Designing a minibinder for a HicB family nuclease

The target is a nuclease of the RNase H fold, HicB family.

Target sequence: MTRTFTAIVHKKNDIYIAECPEIGTVSQGYTIEEAVANLQEATELYLEEFPTQQSFRPILTTFEIAVHA

Starting binder: SRRRRQAKEREELDLGPFAYEGFETEVREAGENELILSASKDGERAAAVYSIAAREARPDPSVPESELQQAFVRFFQRLAKRI

The predicted pose of the binder on its target:
Amino acid sequence: MTRTFTAIVHKKNDIYIAECPEIGTVSQGYTIEEAVANLQEATELYLEEFPTQQSFRPILTTFEIAVHA
Amino acid sequence: SRRRRQAKEREELDLGPFAYEGFETEVREAGENELILSASKDGERAAAVYSIAAREARPDPSVPESELQQAFVRFFQRLAKRI
């Protein structure tokens, strides 16, 4: 049985930053795949030491702002 | 080695889950080769001394033993050993 967690990935300069919003772990890599693999490992290590009882999938939404140029 | 050291420090400074849980977190330099990693919240405190050159974490002796302190130190000890 596996538990599914969310990875949110963004690029910063020449690296990718991956964050798990359910737990708060963050990792990086030179590719998206590397960043997510590092995030998975860090999250697994964290949960082994700090078991969580539950987490909820994040809700992704958008908002708009007026930009006056 | 500088690039490898920088990547290692970022991976080993993952205090994000503690900040997410509401701890106040800090990474403090202690000389050229040591970092003090700490998290505190509502009278609970944990801290580890991370040796950059040795890639090892150990308990900060100023912090009394507790379940939080032990888990905190083990997390960084295990994180430091991954490639």
């Amino acid at each position: 049985m596996t538990r599914t967690f969310t990875a949110i990935v963004h690029k910063k300069n020449d690296i990718y930053i991956a964050e798990c919003p359910e737990i708060g772990t963050v990792s990086q890599g030179y590719t998206i795949e590397e960043a997510v693999a590092n995030l998975q490992e860090a999250t697994e290590l964290y949960l082994e030491e700090f078991p969580t009882q539950q987490s909820f999938r994040p809700i992704l939404t958008t908002f708009e702002i007026a930009v006056h140029a | 080695s500088r690039r490898r050291r920088q990547a290692k420090e970022r991976e080993e400074l993952d205090l994000g889950p503690f900040a997410y849980e509401g701890f106040e977190t800090e990474v403090r330099e202690a000389g050229e080769n040591e970092l003090i990693l700490s998290a505190s919240k509502d009278g609970e405190r944990a801290a580890a001394v991370y040796s950059i050159a040795a890639r090892e974490a150990r308990p900060d002796p100023s912090v009394p033993e507790s379940e939080l302190q032990q888990a905190f130190v083990r997390f960084f000890q295990r994180l430091a050993k991954r490639i």

All structures and outcomes here are computational predictions of the binding interface, not measurements.

1. Q: In binder helix 1, R10 has no steady target contact, while P17 rests against target I23, G24, T25 and Y46. Does R10H/P17V raise predicted binding? A: No, it lowers it sharply, and the starting design remains the incumbent. The candidate cannot be placed reliably on the target. Branched valine may crowd the site, but neither swap can be blamed individually.

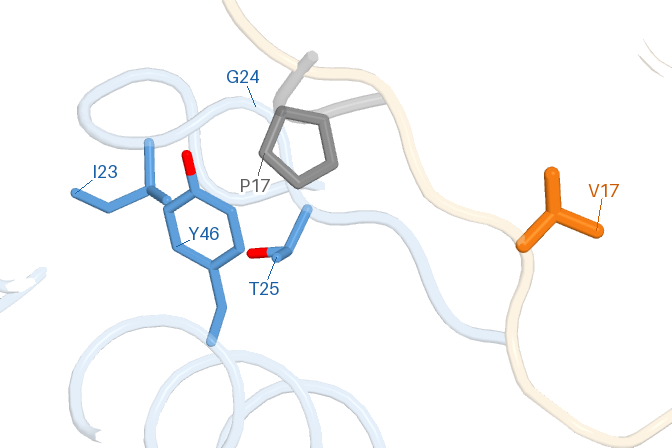
P17V laid onto the earlier pose, with the old side chain gray, the new one orange and target I23, G24, T25 and Y46 blue. Dashes in these pictures mark polar contacts in a single prediction; the description keeps to bonds found in a majority of the models.

2. Q: Binder E11, in helix 1, has no steady target partner, while R74, in helix 2, forms a salt bridge with target E49. How does E11R/R74E alter the interaction? A: It is predicted to be greatly diminished, and no dependable bound arrangement emerges. Repulsion between the new glutamate and target E49 is plausible, though E11R may contribute.

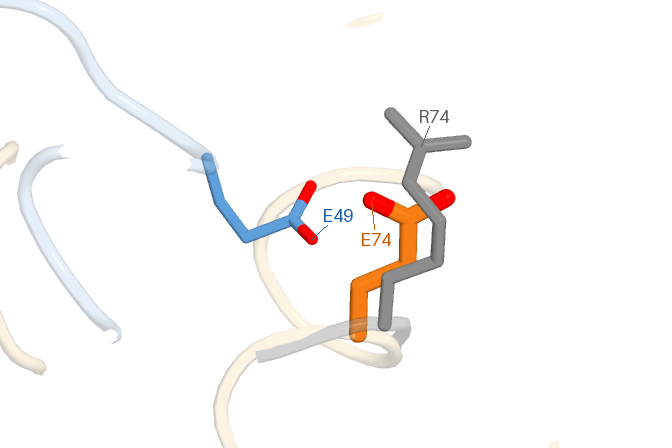
R74E laid onto the earlier pose, beside target E49.

3. Q: Binder F75, in helix 2, lies against target L45, Y46 and E49. Would F75V make the binder better? A: Probably not; it looks worse in the prediction, and its placement is uncertain. Valine is hydrophobic too, but probably too short to cover this face of the target helix.

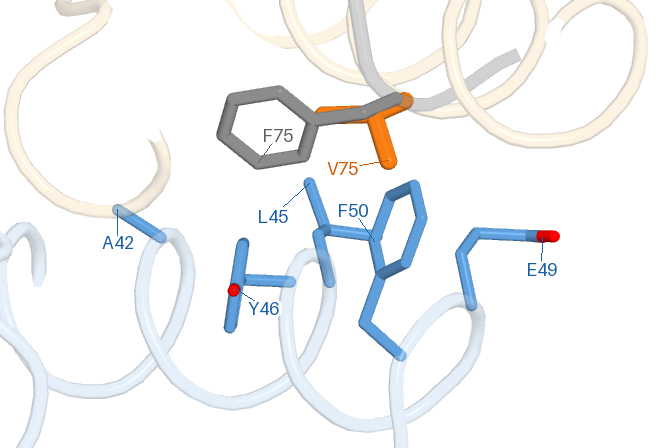
F75V with target A42, L45, Y46, E49 and F50.

4. Q: In binder helix 1, R3 makes no steady target contact, while Y20 hydrogen-bonds to the backbone of target P21 and touches E22, I23 and G24. Is the binder worse after R3Y/Y20R? A: No, it is predicted to bind better and becomes the incumbent. R20 keeps those contacts and adds a hydrogen bond to the target E22 backbone, while binder L68 and A71 pick up target F50 and E49, respectively. Arginine may suit the backbone oxygens of this acidic loop. Y3 finds no steady partner, but the swaps' contributions cannot be separated.

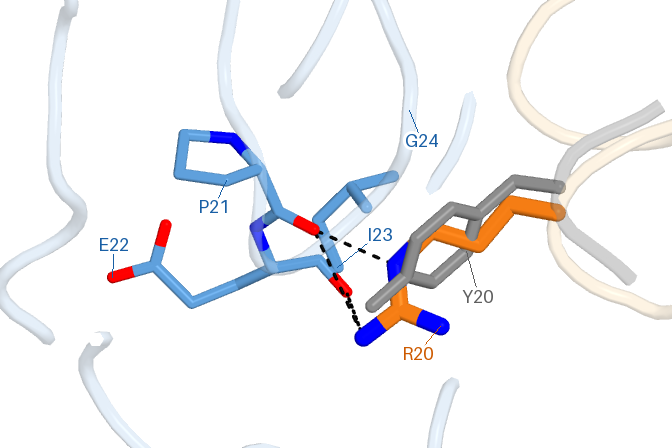
Y20R with target P21, E22, I23 and G24.

5. Q: Binder R28, in strand 1, has no lasting contact with the target. If built, would R28E beat the incumbent? A: Probably not; they are predicted to be even, so the incumbent stays. The glutamate also finds no partner, which likely explains why reversing this charge matters little.

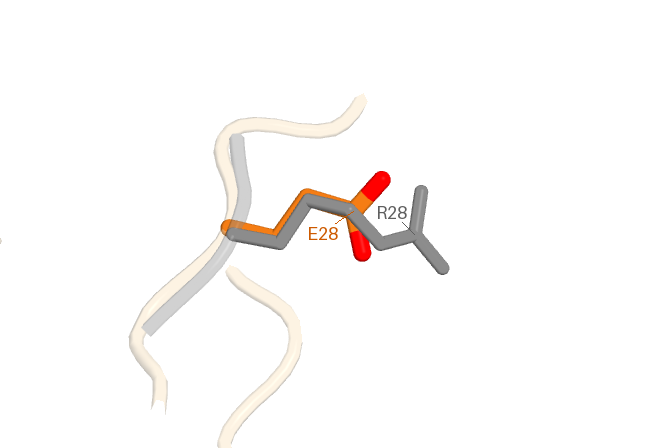
R28E, with no target residue near enough to draw.

6. Q: Binder E21, in helix 1, only grazes target Y46. Does E21L raise binding? A: No, predicted binding is flat, and the swap is dropped. Leucine likewise just brushes Y46, and binder L68 loses target F50. The added hydrophobic surface probably stays too exposed to help.

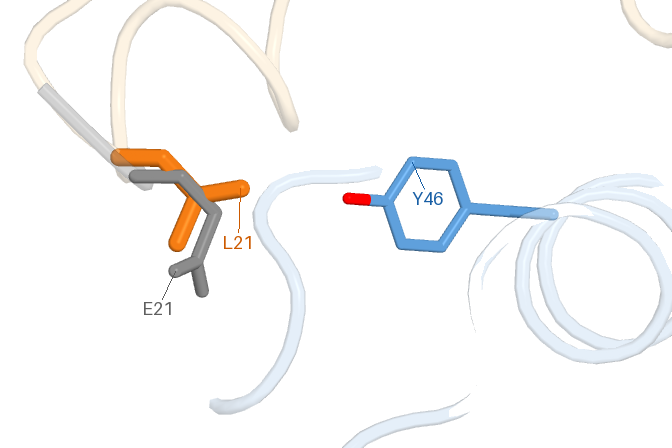
E21L beside target Y46.

7. Q: In the incumbent, F75 sits against target L45 and Y46. How does F75W alter the interaction? A: The modelled interaction is diminished. Tryptophan keeps both contacts and reaches target A42, but binder L68 and A71 lose target F50 and E49. The larger ring may wedge the helices apart; together with the valine result, this suggests a site sized for phenylalanine.

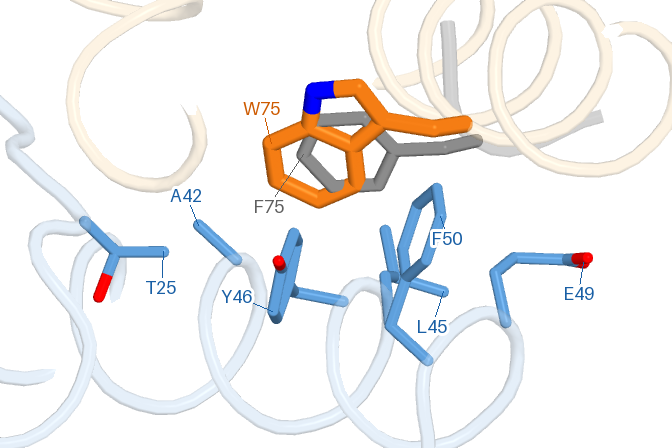
F75W with target T25, A42, L45, Y46, E49 and F50.

8. Q: Binder R20 hydrogen-bonds to the backbone of target P21 and E22 and lies along E22, I23 and G24. Would R20W improve the binder? A: Probably not; it is predicted to be far worse, with no trustworthy placement. Tryptophan may be too broad and rigid for a loop that accommodates tyrosine and arginine.

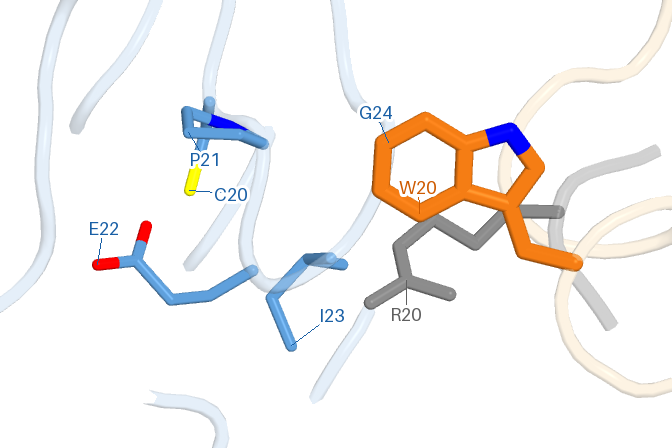
R20W with target C20, P21, E22, I23 and G24.

9. Q: Binder P17 nestles among target I23, G24, T25 and Y46. Is the P17Q candidate a worse binder than the incumbent? A: Yes, it is expected to bind far worse. No convincing complex is found, so contacts offer no explanation, but a long polar side chain probably lacks room here.

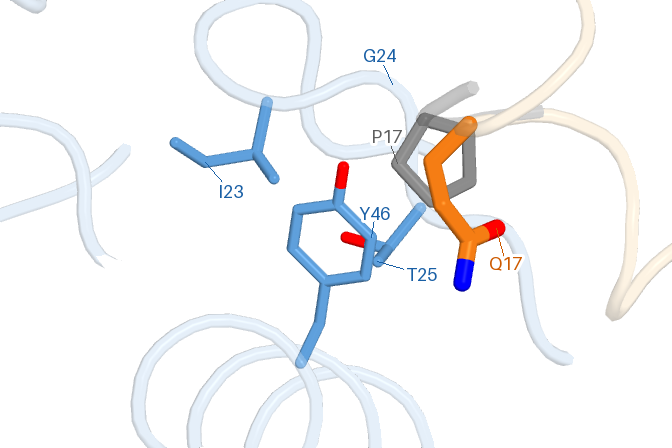
P17Q with target I23, G24, T25 and Y46.

10. Q: Binder F75 covers target L45 and Y46. Assuming F75Q were built, would it beat the incumbent? A: Probably not; it is predicted to fall far short, and its position on the target is unresolved. A polar amide is likely a poor replacement for an aromatic ring on this hydrophobic patch.

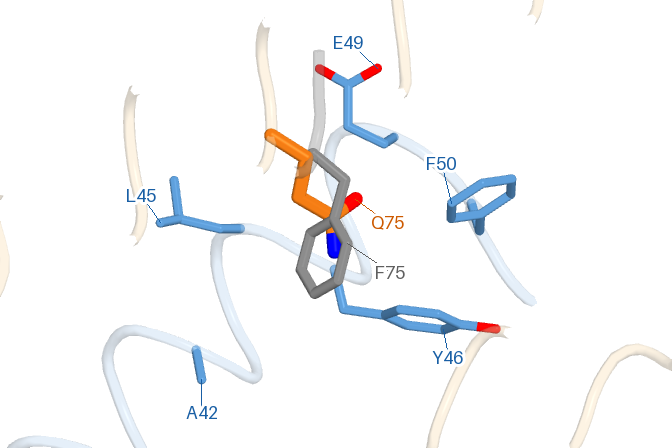
F75Q with target A42, L45, Y46, E49 and F50.

11. Q: Binder P17 still contacts target I23, G24, T25 and Y46. Does P17A raise predicted binding? A: It does, and this candidate becomes the incumbent. Alanine touches target I23, T25 and Y46 and forms a backbone-to-backbone hydrogen bond with G24, although binder R20 loses its bond to target E22 and binder A71 loses target E49. Proline lacks a backbone NH. Alanine supplies one and is probably small enough to bring it close to the target strand, whereas valine and glutamine add bulk.

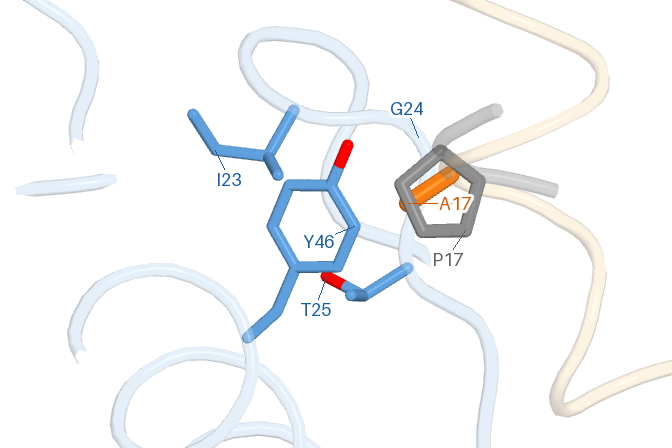
P17A with target I23, G24, T25 and Y46.

12. Q: Binder D14, in helix 1, now only skims target V26. How does D14L alter the interaction? A: The computed interaction is much diminished. Leucine makes glancing contact with target V26, S27 and A42, which hardly explains so large a drop. Perhaps this spot beside the target strand needs a polar side chain.

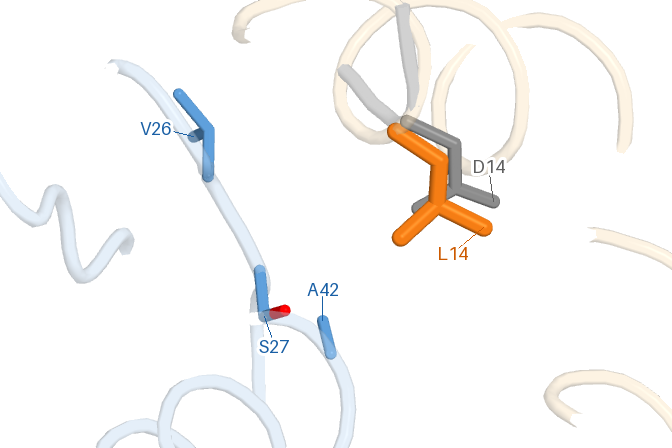
D14L with target V26, S27 and A42.

13. Q: Binder D14 remains in faint contact with target V26. Would D14H make the binder better? A: Probably, yes; the prediction improves, making this the incumbent. Histidine only brushes target V26 and S27. Elsewhere, binder I83, in the terminal loop, gains target N38, while binder R20 loses target I23. A compact polar ring may fit well, but its own contacts do not explain the gain.

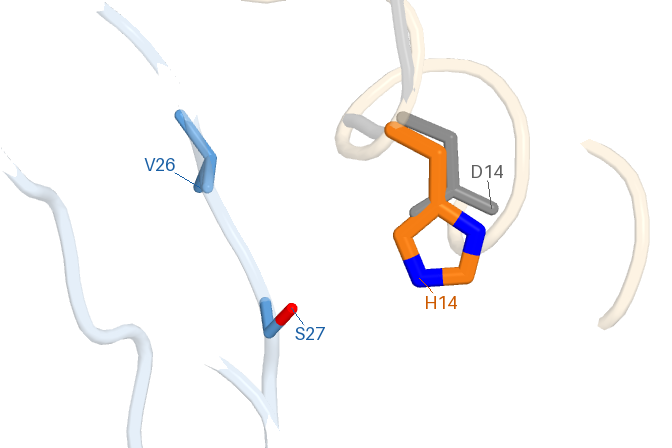
D14H with target V26 and S27.

14. Q: In binder helix 2, F72 grazes target F50, while R78 leans on target L45 and forms salt bridges with E48 and E49. Is the binder worse after F72I/R78A? A: Yes, it is predicted to bind far worse. I72 still grazes F50 and A78 still meets L45, but the salt bridges vanish. Binder A17 and I83 gain target G24 and A42, and binder L68 loses target F50. Lost charge pairing is the likeliest cause, although R78A is not tested alone.

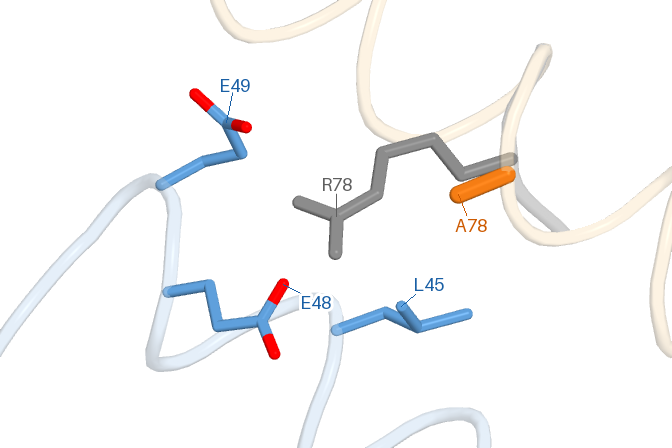
R78A with target L45, E48 and E49.

15. Q: Binder H14 lightly touches target V26 and S27. If built, would H14Y beat the incumbent? A: Probably not; it is predicted to fall short. Tyrosine hydrogen-bonds to target S27 and presses against S27 and A42, so the contacts do not account for the loss. It may be too long to sit as comfortably as histidine.

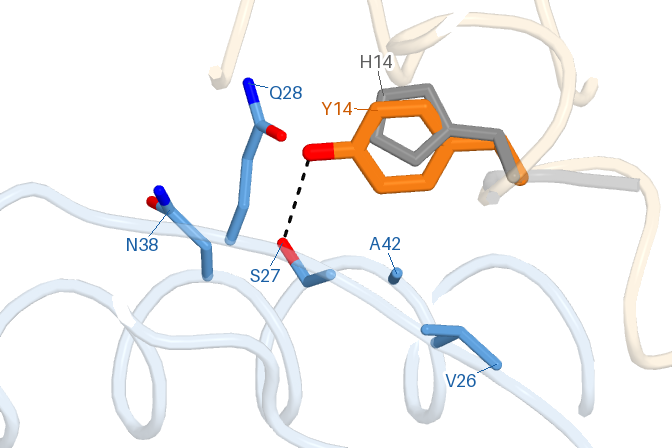
H14Y with target V26, S27, Q28, N38 and A42.

16. Q: Binder R20 now hydrogen-bonds to the target P21 backbone and rests on G24. Does R20D raise predicted binding? A: No, it lowers it greatly, leaving no reliable bound structure. Aspartate's short, negative side chain cannot donate that hydrogen bond and may be repelled by target E22.

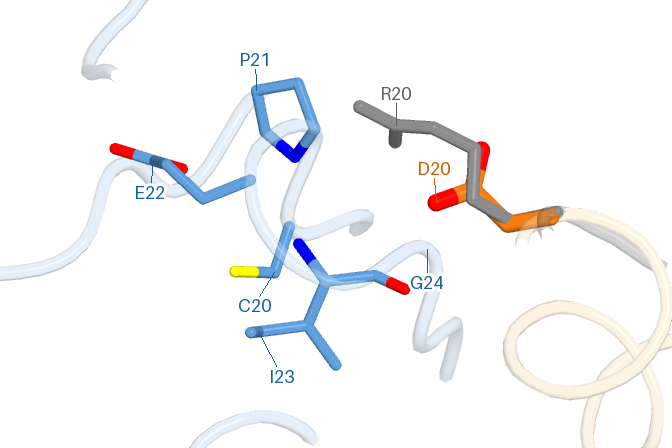
R20D with target C20, P21, E22, I23 and G24.

17. Q: Binder G16, in helix 1, scarcely reaches target G24 and V26. How does G16A alter the interaction? A: It leaves the predicted interaction essentially unaltered, so the incumbent stays. The new methyl group settles against target V26, while binder L68 loses target F50. These changes may cancel out.

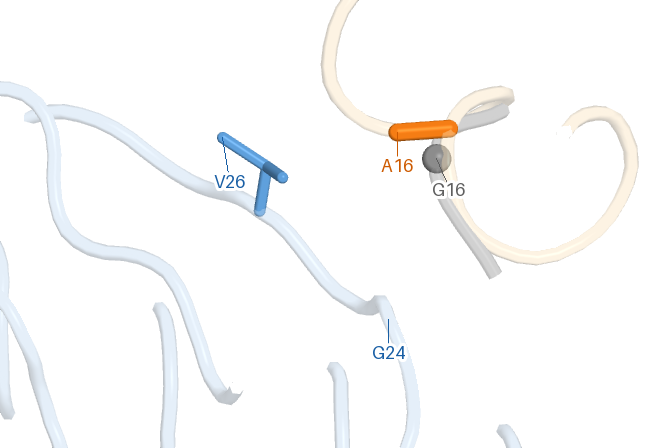
G16A with target G24 and V26.

The best design is candidate 13, which carries R3Y/D14H/P17A/Y20R. Its interface is modelled with confidence, and it is predicted to bind far better than the start.

Final binder: SRYRRQAKEREELHLGAFAREGFETEVREAGENELILSASKDGERAAAVYSIAAREARPDPSVPESELQQAFVRFFQRLAKRI

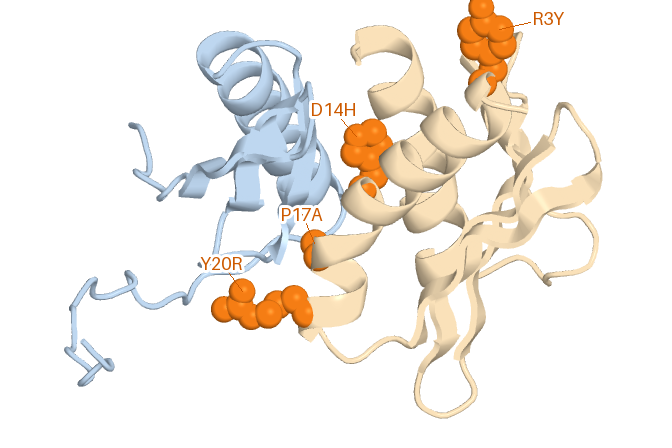
The final complex, with the target pale blue, the binder pale orange and side chains that differ from the start as orange spheres.

On binder helix 1, the predictions favor a close approach to the target's strand and the loop before it. Position 17 does best with a small residue, alanine, whose backbone can bond to target G24. Position 20 favors a long hydrogen-bond donor, arginine, reaching the target P21 backbone, and position 14 prefers histidine among the residues tried. Binder R10 and L13 meet target Q28, L13 also meets V26, and binder F18 covers target Y46 and F50, though none of these is tested alone.

On binder helix 2, the predictions favor hydrophobic packing edged with positive charge. Phenylalanine fits best at 75, against target L45 and Y46, flanked by binder L68 and A71 on target F50 and binder L79 on target A42 and L45. Binder R74, R78 and R82 pair with the target's acidic E41, E48 and E49, although R74 and R78 are probed only in double swaps and R82 is never varied.

The predictions argue against larger side chains at binder position 17, tryptophan or aspartate at 20, leucine or tyrosine at 14, smaller, bulkier or polar replacements at 75, and probably the loss of positive charge at 74 or 78. An added contact does not by itself mean better predicted binding, so judge each swap by how the whole interface responds.